Client: How does an antibody grip a surface that mixes aromatic and aliphatic side chains with charges and exposed backbone? My target is a PEP-utilizing enzyme from Proteus, possibly just one domain.

Target: MPNSINTNEHQLKGLAGSAGIIEGEVYLVHGPENFAEFPQNAILVARTTNPAWTALFYRASGIITESGGPLSHGAVTARELGLPAIMGVRNVLNILKNGQRVKVDGQKGVIEILS

Starting Fv: VH: EVQLVQSGAEVKKPGASVKVSCKASGYDIADSGTYWVRQAPGQGLEWIGEILRVLGYINFNEKFKSRATLTVDTSTSTAYLELSSLRSEDTAVYYCARAFPEQYWGQGTLVTVSS VL: DIQMTQSPSSLSASVGDRVTITCKASQNIRRKLAWFQQKPGKAPKGLIYSATRLQSGVPSRFSGSGSGTDFTLTISSLQPEDFATYYCQQSFSEVWTFGQGTKVEIK

Folding the sequences together gives this model.
């Protein structure tokens, strides 16, 4: 069945990574050059994550990735920390902008763009 | 297997500095935050600050910001707290701790400041 | 700074009792709360992280609940080794703060 929610201009859809609902401001992390400026409790948005990025999960309030699924490092780590997370959101780094407010529903795999 | 071992007790005069070490084993000290807490005799816990080496992030309780220095030496797996301009009210047990995900604490270092 | 207020400040209890300690945050801290145990002359020992996650090696009689501003540590059946002071701590803000502690004493 086609997923019509994936085409909504104010909603993005991915794979459930870690349950929970959080609202927060997006901060895009393309690589280590963005680490020092990552704001406390921002929504971490990245292509993928790996163990070296664990410190960012510590500061984040929610996680969104372009790749990976429920068994990815990002999803597993987010569940251990109780952080809402959505994985596999195609092209999310080009759709979301720093400072945007979003609502992340990690159980439903839905991102609502609030501003 | 995670262990934090601190340097021994120190006796200092007012106006001196103290440098407490905290050697970590069982994890990569660069990948987790190290934070410092003190406890004056018969008192509760007081947070001094945190260093997250991989993020280049150091944050302090404002009370200590002008007198405290936090560093990490990854080659020796050791975190350091240096506190300058000591006063008698700085007499306390100083603890280091790993912040994430599970918290492990060093054994404590008694610093006594007396004339 | 985010203030953390524990209740009660102290309590007396018997072995086998169910003990409940609360921690209230002055603002929403999500689930960025930890619980520690400290015995006199000893370093603190972590019990609960991320509000509800039991740390490895901690007995299952300890549990944490809550999110947002209201948090609870529960000891389901108090044991002799559980007489200690318990602290909550938030790590939500850039300045971390502790509750004032709850001393659990033998009745």
């Amino acid at each position: 069945m086609p997923n019509s929610i994936n085409t909504n201009e104010h909603q993005l859809k991915g794979l459930a990574g870690s349950a929970g609902i959080i609202e927060g401001e997006v901060y895009l992390v393309h690589g280590p050059e963005n680490f020092a400026e990552f704001p406390q409790n921002a929504i971490l948005v990245a292509r993928t994550t790996n163990p070296a990025w664990t410190a960012l999960f510590y500061r984040a309030s929610g996680i969104i990735t372009e790749s990976g699924g429920p068994l990815s490092h990002g999803a597993v780590t987010a569940r251990e920390l109780g952080l809402p997370a959505i994985m596999g959101v195609r092209n999310v780094l080009n759709i979301l902008k720093n400072g945007q407010r979003v609502k992340v529903d990690g159980q439903k795999g839905v991102i609502e763009i609030l501003s | 297997e995670v262990q934090l071992v601190q340097s021994g007790a120190e006796v200092k005069k007012p106006g001196a500095s103290v440098k407490v070490s905290c050697k970590a084993s069982g994890y990569d000290i660069a990948d987790s935050g190290t934070y410092w807490v003190r406890q004056a005799p018969g008192q509760g816990l007081e947070w001094i600050g945190e260093i997250l080496r991989v993020l280049g992030y150091i944050n302090f309780n404002e009370k200590f910001k002008s007198r405290a220095t936090l560093t990490v030496d990854t080659s020796t797996s050791t975190a350091y707290l240096e506190l300058s301009s000591l006063r008698s009210e700085d007499t306390a047990v100083y603890y280091c701790a790993r912040a994430f995900p599970e918290q492990y604490w060093g054994q404590g270092t008694l610093v006594t400041v007396s004339s | 700074d985010i203030q953390m207020t524990q209740s009660p400040s102290s309590l007396s209890a018997s072995v086998g009792d169910r003990v409940t300690i609360t921690c209230k945050a002055s603002q929403n801290i999500r689930r960025k709360l930890a619980w520690f145990q400290q015995k006199p002359g000893k370093a603190p020992k972590g019990l609960i992280y991320s509000a509800t996650r039991l740390q490895s090696g901690v007995p299952s009689r300890f549990s944490g609940s809550g999110s947002g501003t209201d948090f609870t540590l529960t000891i389901s059946s108090l044991q002799p080794e559980d007489f200690a002071t318990y602290y909550c701590q938030q790590s939500f803000s850039e300045v971390w703060t502790f509750g004032q502690g709850t001393k659990v004493e033998i009745k």

Consultant: It has to cover the nonpolar parts while giving any buried polar group a partner. Every structure and outcome here is computed, with a model's rating of the interface standing in for measurement. H: and L: mark the antibody's heavy and light chains, target residues have no prefix, and numbering is sequential along each chain.

Client: What happens with H:L52Y and H:A99R?

Consultant: This mutant is inferior to the start by the score. Originally, H:Leu52 in CDR-H2 grazes Ala55 and Arg59, and H:Ala99 in CDR-H3 grazes Tyr58. Both replacements are bulkier and may crowd the site, but the model cannot place the mutant reliably.

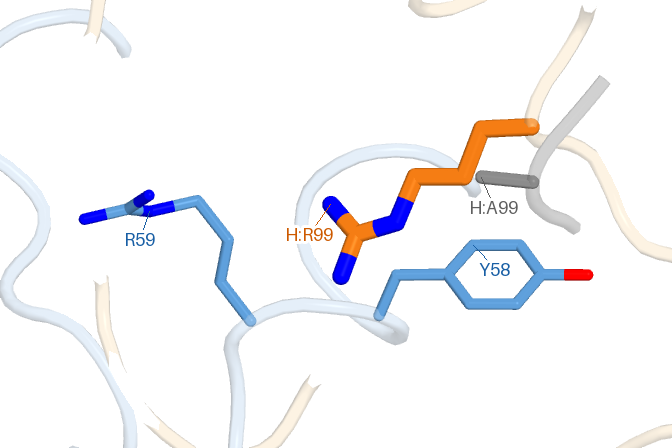
H:A99R near Tyr58 and Arg59, with the old side chain gray, the new one orange and target residues blue. The close-ups each come from a single predicted structure, whose polar contacts are dashed; some don't hold up in repeat predictions, and the text doesn't count them.

Client: And H:Y57L with H:A99S?

Consultant: Computed binding goes up, making this the current lead. In CDR-H2, H:Tyr57 packs against Arg59 and hydrogen-bonds to it. Leucine gives up that bond but keeps the packing and reaches Ala36, whose backbone now bonds to that of H:Leu55. H:Ser99 has no persistent contact. The smaller leucine may let the loop settle closer, though either edit could be responsible.

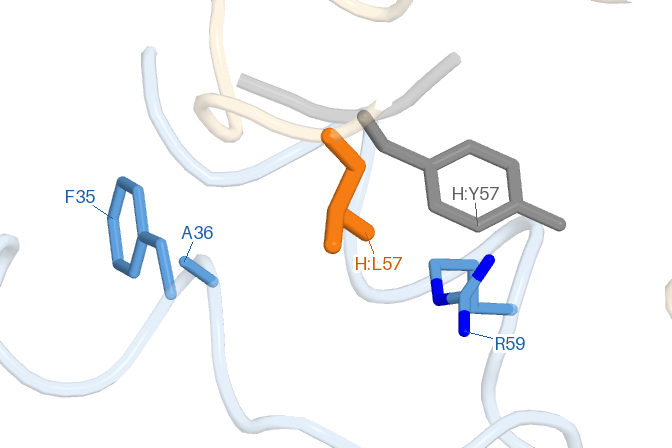
H:Y57L with Phe35, Ala36 and Arg59.

Client: What about H:L52E with L:Y49N?

Consultant: Predicted binding is weaker. H:Leu52 brushes Arg59, and framework residue L:Tyr49 brushes Tyr58 and Leu81; neither polar replacement holds a contact. The Ala36 contacts and the L:Lys32 bond to Asn41 disappear, apparently outweighing new packing on Phe35 and a salt bridge from L:Arg53 to Glu80.

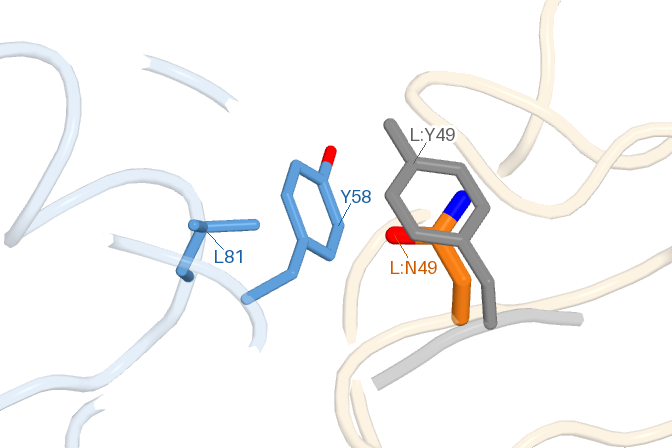
L:Y49N with Tyr58 and Leu81.

Client: How do H:L55Y and H:P101I fare?

Consultant: The pair is predicted to destabilize the complex greatly. In the current lead, H:Leu55 of CDR-H2 nestles among Phe35, Ala55, Leu56 and Arg59, while H:Pro101 of CDR-H3 rests on Tyr58. No dependable structure emerges for the mutant. Tyrosine may be too large for that niche, or losing proline may loosen CDR-H3.

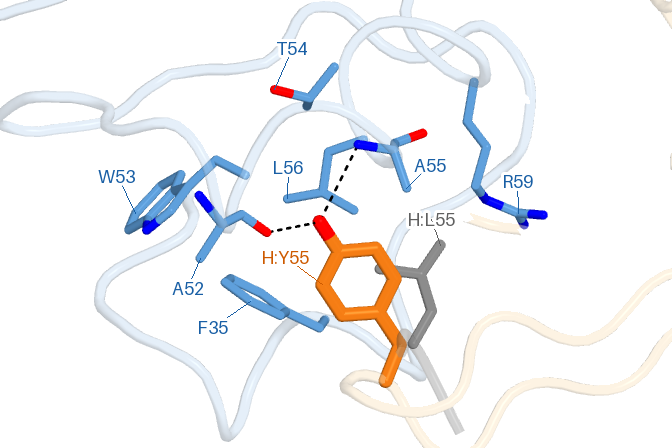
H:L55Y with Phe35, Ala55, Leu56 and Arg59.

Client: What do H:G56E and L:R30N do?

Consultant: They are expected to help, and both join the current lead. H:Gly56 in CDR-H2 skims Ala36, whereas glutamate makes no lasting contact. In CDR-L1, asparagine lies against Ile22 as arginine does. The larger shift is elsewhere: the Ala36 contacts go, H:Glu50 hydrogen-bonds to Tyr58, and H:Leu52 and H:Ser99 pack against that tyrosine. Enclosing it plausibly explains the gain.

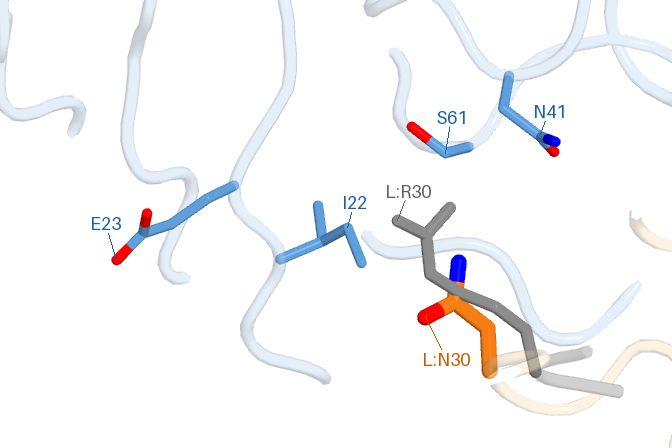
L:R30N with Ile22, Glu23, Asn41 and Ser61.

Client: Suppose we make H:L52I and H:V54I?

Consultant: Computed binding is essentially unchanged, so neither is kept. H:Ile52 meets Tyr58 as leucine does. Nearby in CDR-H2, the longer H:Ile54 turns a glancing touch on Phe35 into packing, and L:Ser50 settles against Leu81, without evident benefit.

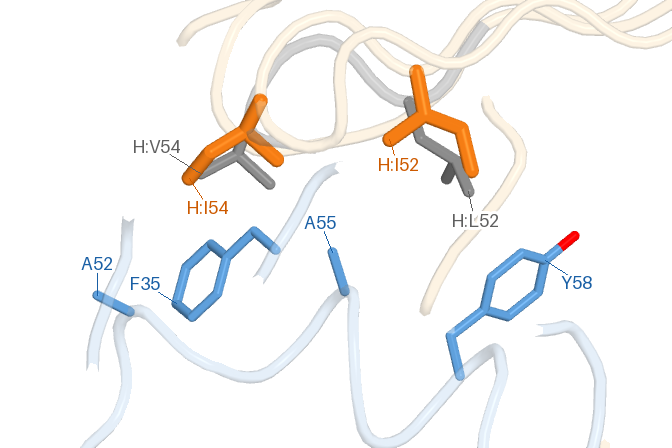
H:V54I and H:L52I with Phe35, Ala52, Ala55 and Tyr58.

Client: And L:N30D with L:R53P?

Consultant: That combination is expected to hurt. L:Asp30 stays on Ile22 and adds a hydrogen bond to Ser61. In CDR-L2, however, L:Arg53 packs against Glu80 and bonds to its backbone, while proline only skirts that region. Proline has no hydrogen-bond donor, making it the likelier cause.

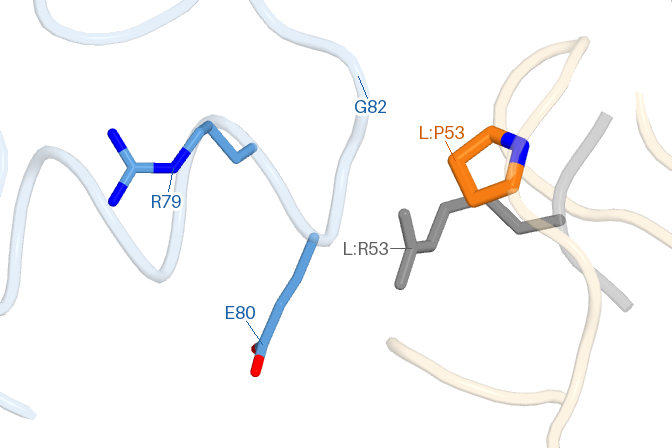
L:R53P with Arg79, Glu80 and Gly82.

Client: What about H:F100R with L:F92H?

Consultant: Predicted binding is much weaker, and the mutant's placement is uncertain. H:Phe100 in CDR-H3 covers Thr54, Ala55 and Tyr58, a largely nonpolar patch where a charge would probably be costly. L:Phe92 in CDR-L3 leans on Asn41 and bonds through its backbone to Gln40 and Asn41. Either loss could matter.

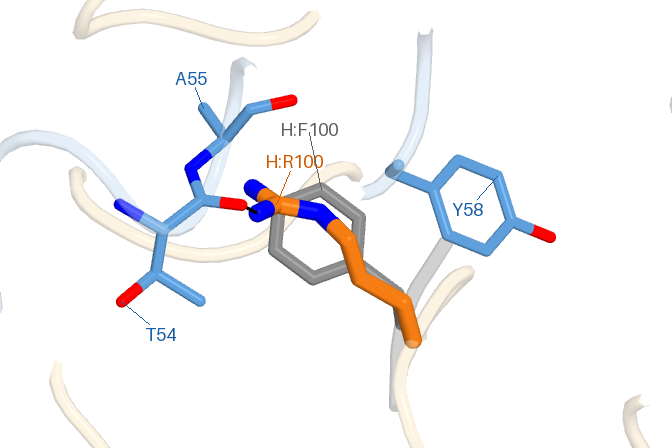
H:F100R with Thr54, Ala55 and Tyr58.

Client: How does L:E94D with L:V95P turn out?

Consultant: It is superior by the score and becomes the current lead. In CDR-L3, L:Glu94 packs against Gln40 and forms a salt bridge with Arg59; the shorter aspartate merely grazes Gln40. Neither valine nor proline at L:95 holds a target contact. L:Asn30 gains a bond to Ser61, but L:Lys32 loses its bond to Asn41 and L:Trp96 its packing on Tyr58. These contacts hardly explain the gain; proline may steady the loop.

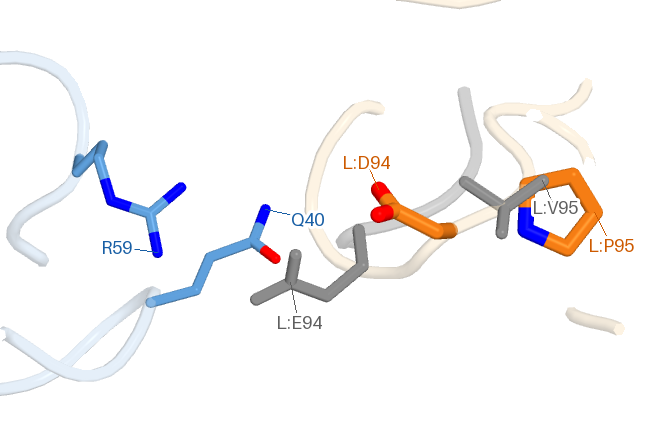
L:E94D and L:V95P with Gln40 and Arg59.

Client: What follows from H:V54I with L:S91T?

Consultant: The score hardly moves, and the current lead stays. Valine and isoleucine at H:54 both just brush Ala52 and Ala55. In CDR-L3, threonine loses the backbone hydrogen bond that L:Ser91 makes to Gln40, suggesting that this bond is dispensable here.

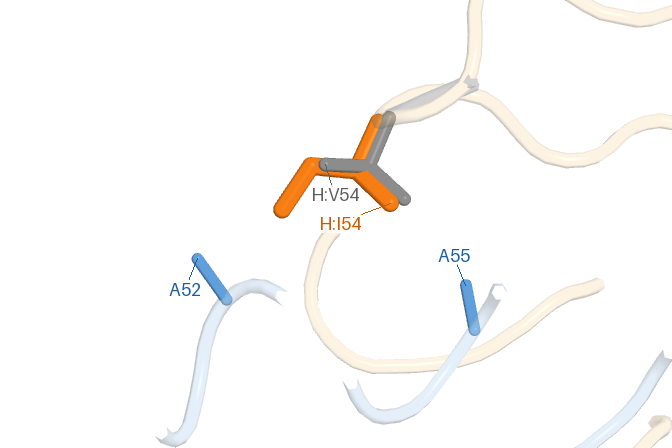
H:V54I with Ala52 and Ala55.

Client: And H:L52I with L:W96P?

Consultant: Computed binding goes down. H:Leu52 spans Tyr58 and Arg59, but isoleucine keeps only Tyr58. Proline in CDR-L3 removes tryptophan's light touch on that ring, and H:Glu50 and H:Ser99 also lose hold of it. A looser enclosure of Tyr58 is a plausible cause.

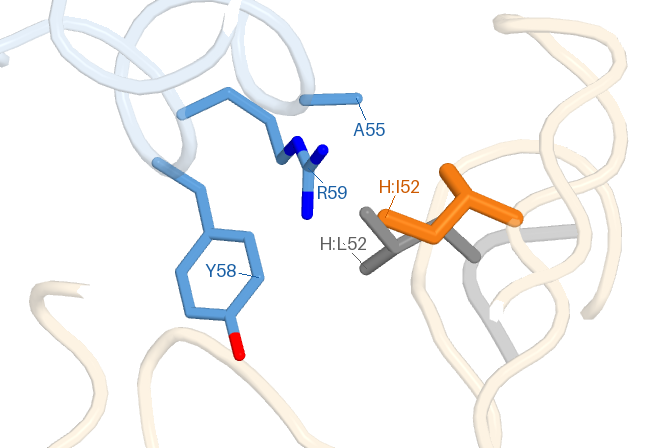
H:L52I with Ala55, Tyr58 and Arg59.

Client: What if H:L52I accompanies L:S91T?

Consultant: This mutant is inferior by the score. H:Ile52 leaves Tyr58 and Arg59 and only skims Ala55, while L:Thr91 again lacks the Gln40 bond. H:Glu50 and H:Ser99 release Tyr58, although H:Pro101 moves against it. Since L:S91T is tolerated alongside H:V54I, suspicion falls on isoleucine's branching near the backbone. Its earlier neutral showing suggests that any cost depends on its surroundings.

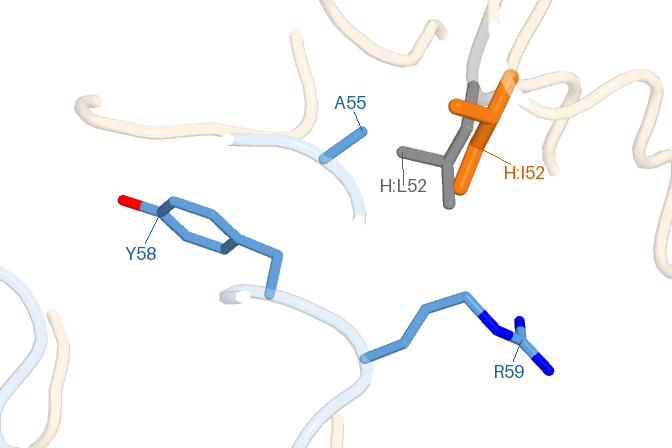
H:L52I with Ala55, Tyr58 and Arg59.

Client: What about H:F100L and L:D94Q?

Consultant: Together they are predicted to destabilize the complex severely, leaving no trustworthy arrangement to inspect. In the current lead, H:Phe100 reaches Leu81 as well as Thr54, Ala55 and Tyr58, whereas L:Asp94 scarcely meets Gln40. That points to the lost ring: leucine is hydrophobic too, but may not span the patch.

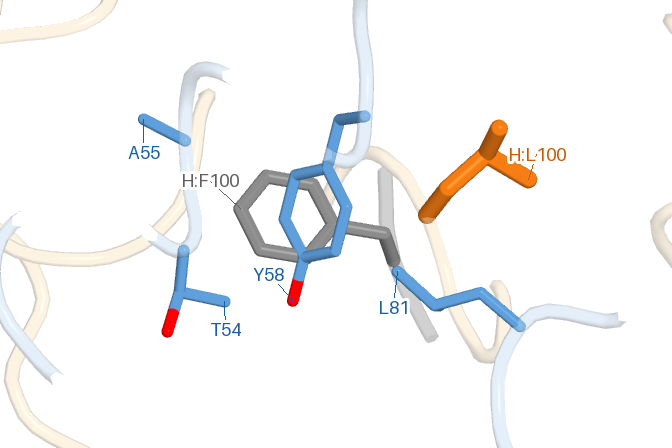
H:F100L with Thr54, Ala55, Tyr58 and Leu81.

Client: And H:L55W with H:F100V?

Consultant: Predicted binding is far weaker, again without a reliable structure. Both edits alter residues that pack extensively. Tryptophan may overfill the leucine's niche by Phe35 and Leu56, and valine may leave a gap by Tyr58, but their effects cannot be separated.

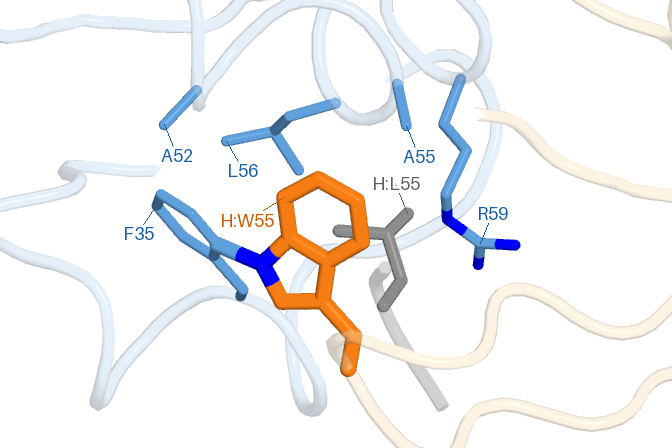
H:L55W with Phe35, Ala52, Ala55, Leu56 and Arg59.

Client: How about L:R31S with L:D94E?

Consultant: Computed binding stays about level, so neither is adopted. Serine in CDR-L1 loses arginine's hydrogen bond to the Gly82 backbone, while H:Pro101 gains packing on Glu80. The restored L:Glu94 only grazes Gln40, like aspartate, without recovering its salt bridge. Both positions appear fairly tolerant.

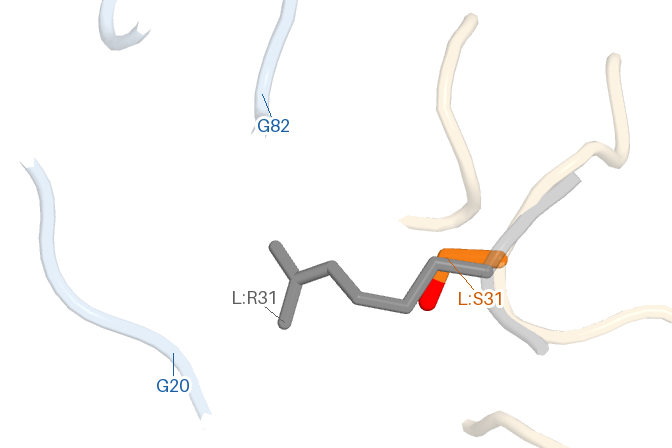
L:R31S with Gly20 and Gly82.

Client: What happens with H:L52I and H:S99K?

Consultant: They are expected to hurt considerably. H:Ile52 slips from Tyr58 and Arg59 toward Ala55, and lysine has less contact with Tyr58 than serine does. H:Glu50 loses Tyr58 and H:Phe100 loses Leu81, though L:Arg31 gains packing on Gly82. A long, charged side chain at H:99 may compound the disturbance.

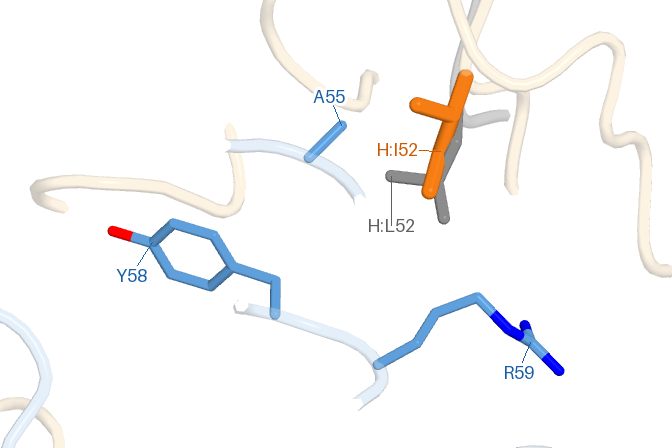
H:L52I with Ala55, Tyr58 and Arg59.

Client: And H:L52V with L:N30R?

Consultant: Computed binding goes down sharply. The shorter valine holds neither Tyr58 nor Arg59, and H:Glu50 and H:Ser99 also come away from Tyr58. Arginine, back at L:30, still lies against Ile22 but lacks asparagine's bond to Ser61. Both edits probably contribute.

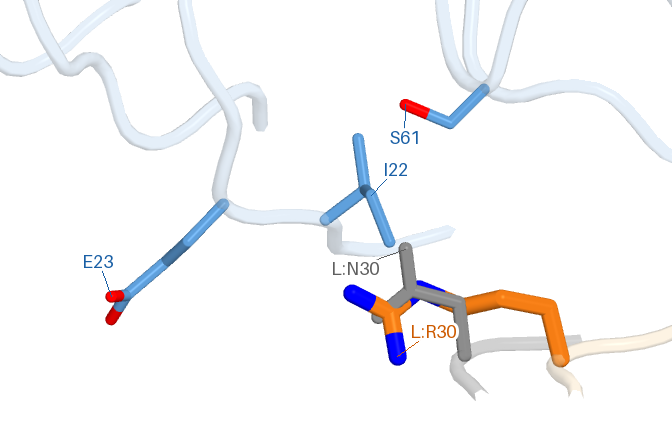
L:N30R with Ile22, Glu23 and Ser61.

Client: Which design comes out best overall?

Consultant: The one carrying H:G56E, H:Y57L, H:A99S, L:R30N, L:E94D and L:V95P. It is far superior to the start by the score, with a confidently modelled interface. The edits arrive in pairs, so none earns individual credit.

Final Fv: VH: EVQLVQSGAEVKKPGASVKVSCKASGYDIADSGTYWVRQAPGQGLEWIGEILRVLELINFNEKFKSRATLTVDTSTSTAYLELSSLRSEDTAVYYCARSFPEQYWGQGTLVTVSS VL: DIQMTQSPSSLSASVGDRVTITCKASQNINRKLAWFQQKPGKAPKGLIYSATRLQSGVPSRFSGSGSGTDFTLTISSLQPEDFATYYCQQSFSDPWTFGQGTKVEIK

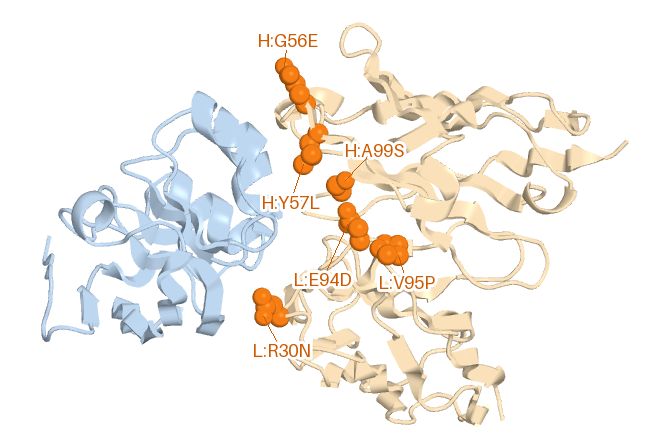
The final complex, with the target pale blue, the binder pale orange and side chains that differ from the start as orange spheres.

Client: So what does this target want from a binder?

Consultant: The predictions favor enclosing Tyr58, with glutamate at H:50 to hydrogen-bond to it, leucine at H:52, a small serine at H:99 and phenylalanine at H:100, which also covers Thr54, Ala55 and Leu81. Leucine at H:55 suits the niche by Phe35 and Leu56, and leucine at H:57 lies along Arg59.

From the light chain, they favor hydrogen-bond donors facing exposed backbone: L:Lys32 to Tyr58 and Ala60, and L:Tyr49, L:Ser50 and L:Arg53 to the stretch from Arg79 to Leu81. L:Asn30 pairs with Ser61 and the L:Phe92 backbone with Gln40 and Asn41, with proline nearby at L:95. A salt bridge to Arg59 appears unnecessary.

With the caution that every mutant combines edits, the predictions argue against large aromatics at H:55, long cations at H:99, replacing H:Phe100 or H:Leu52, and proline at L:53 or L:96.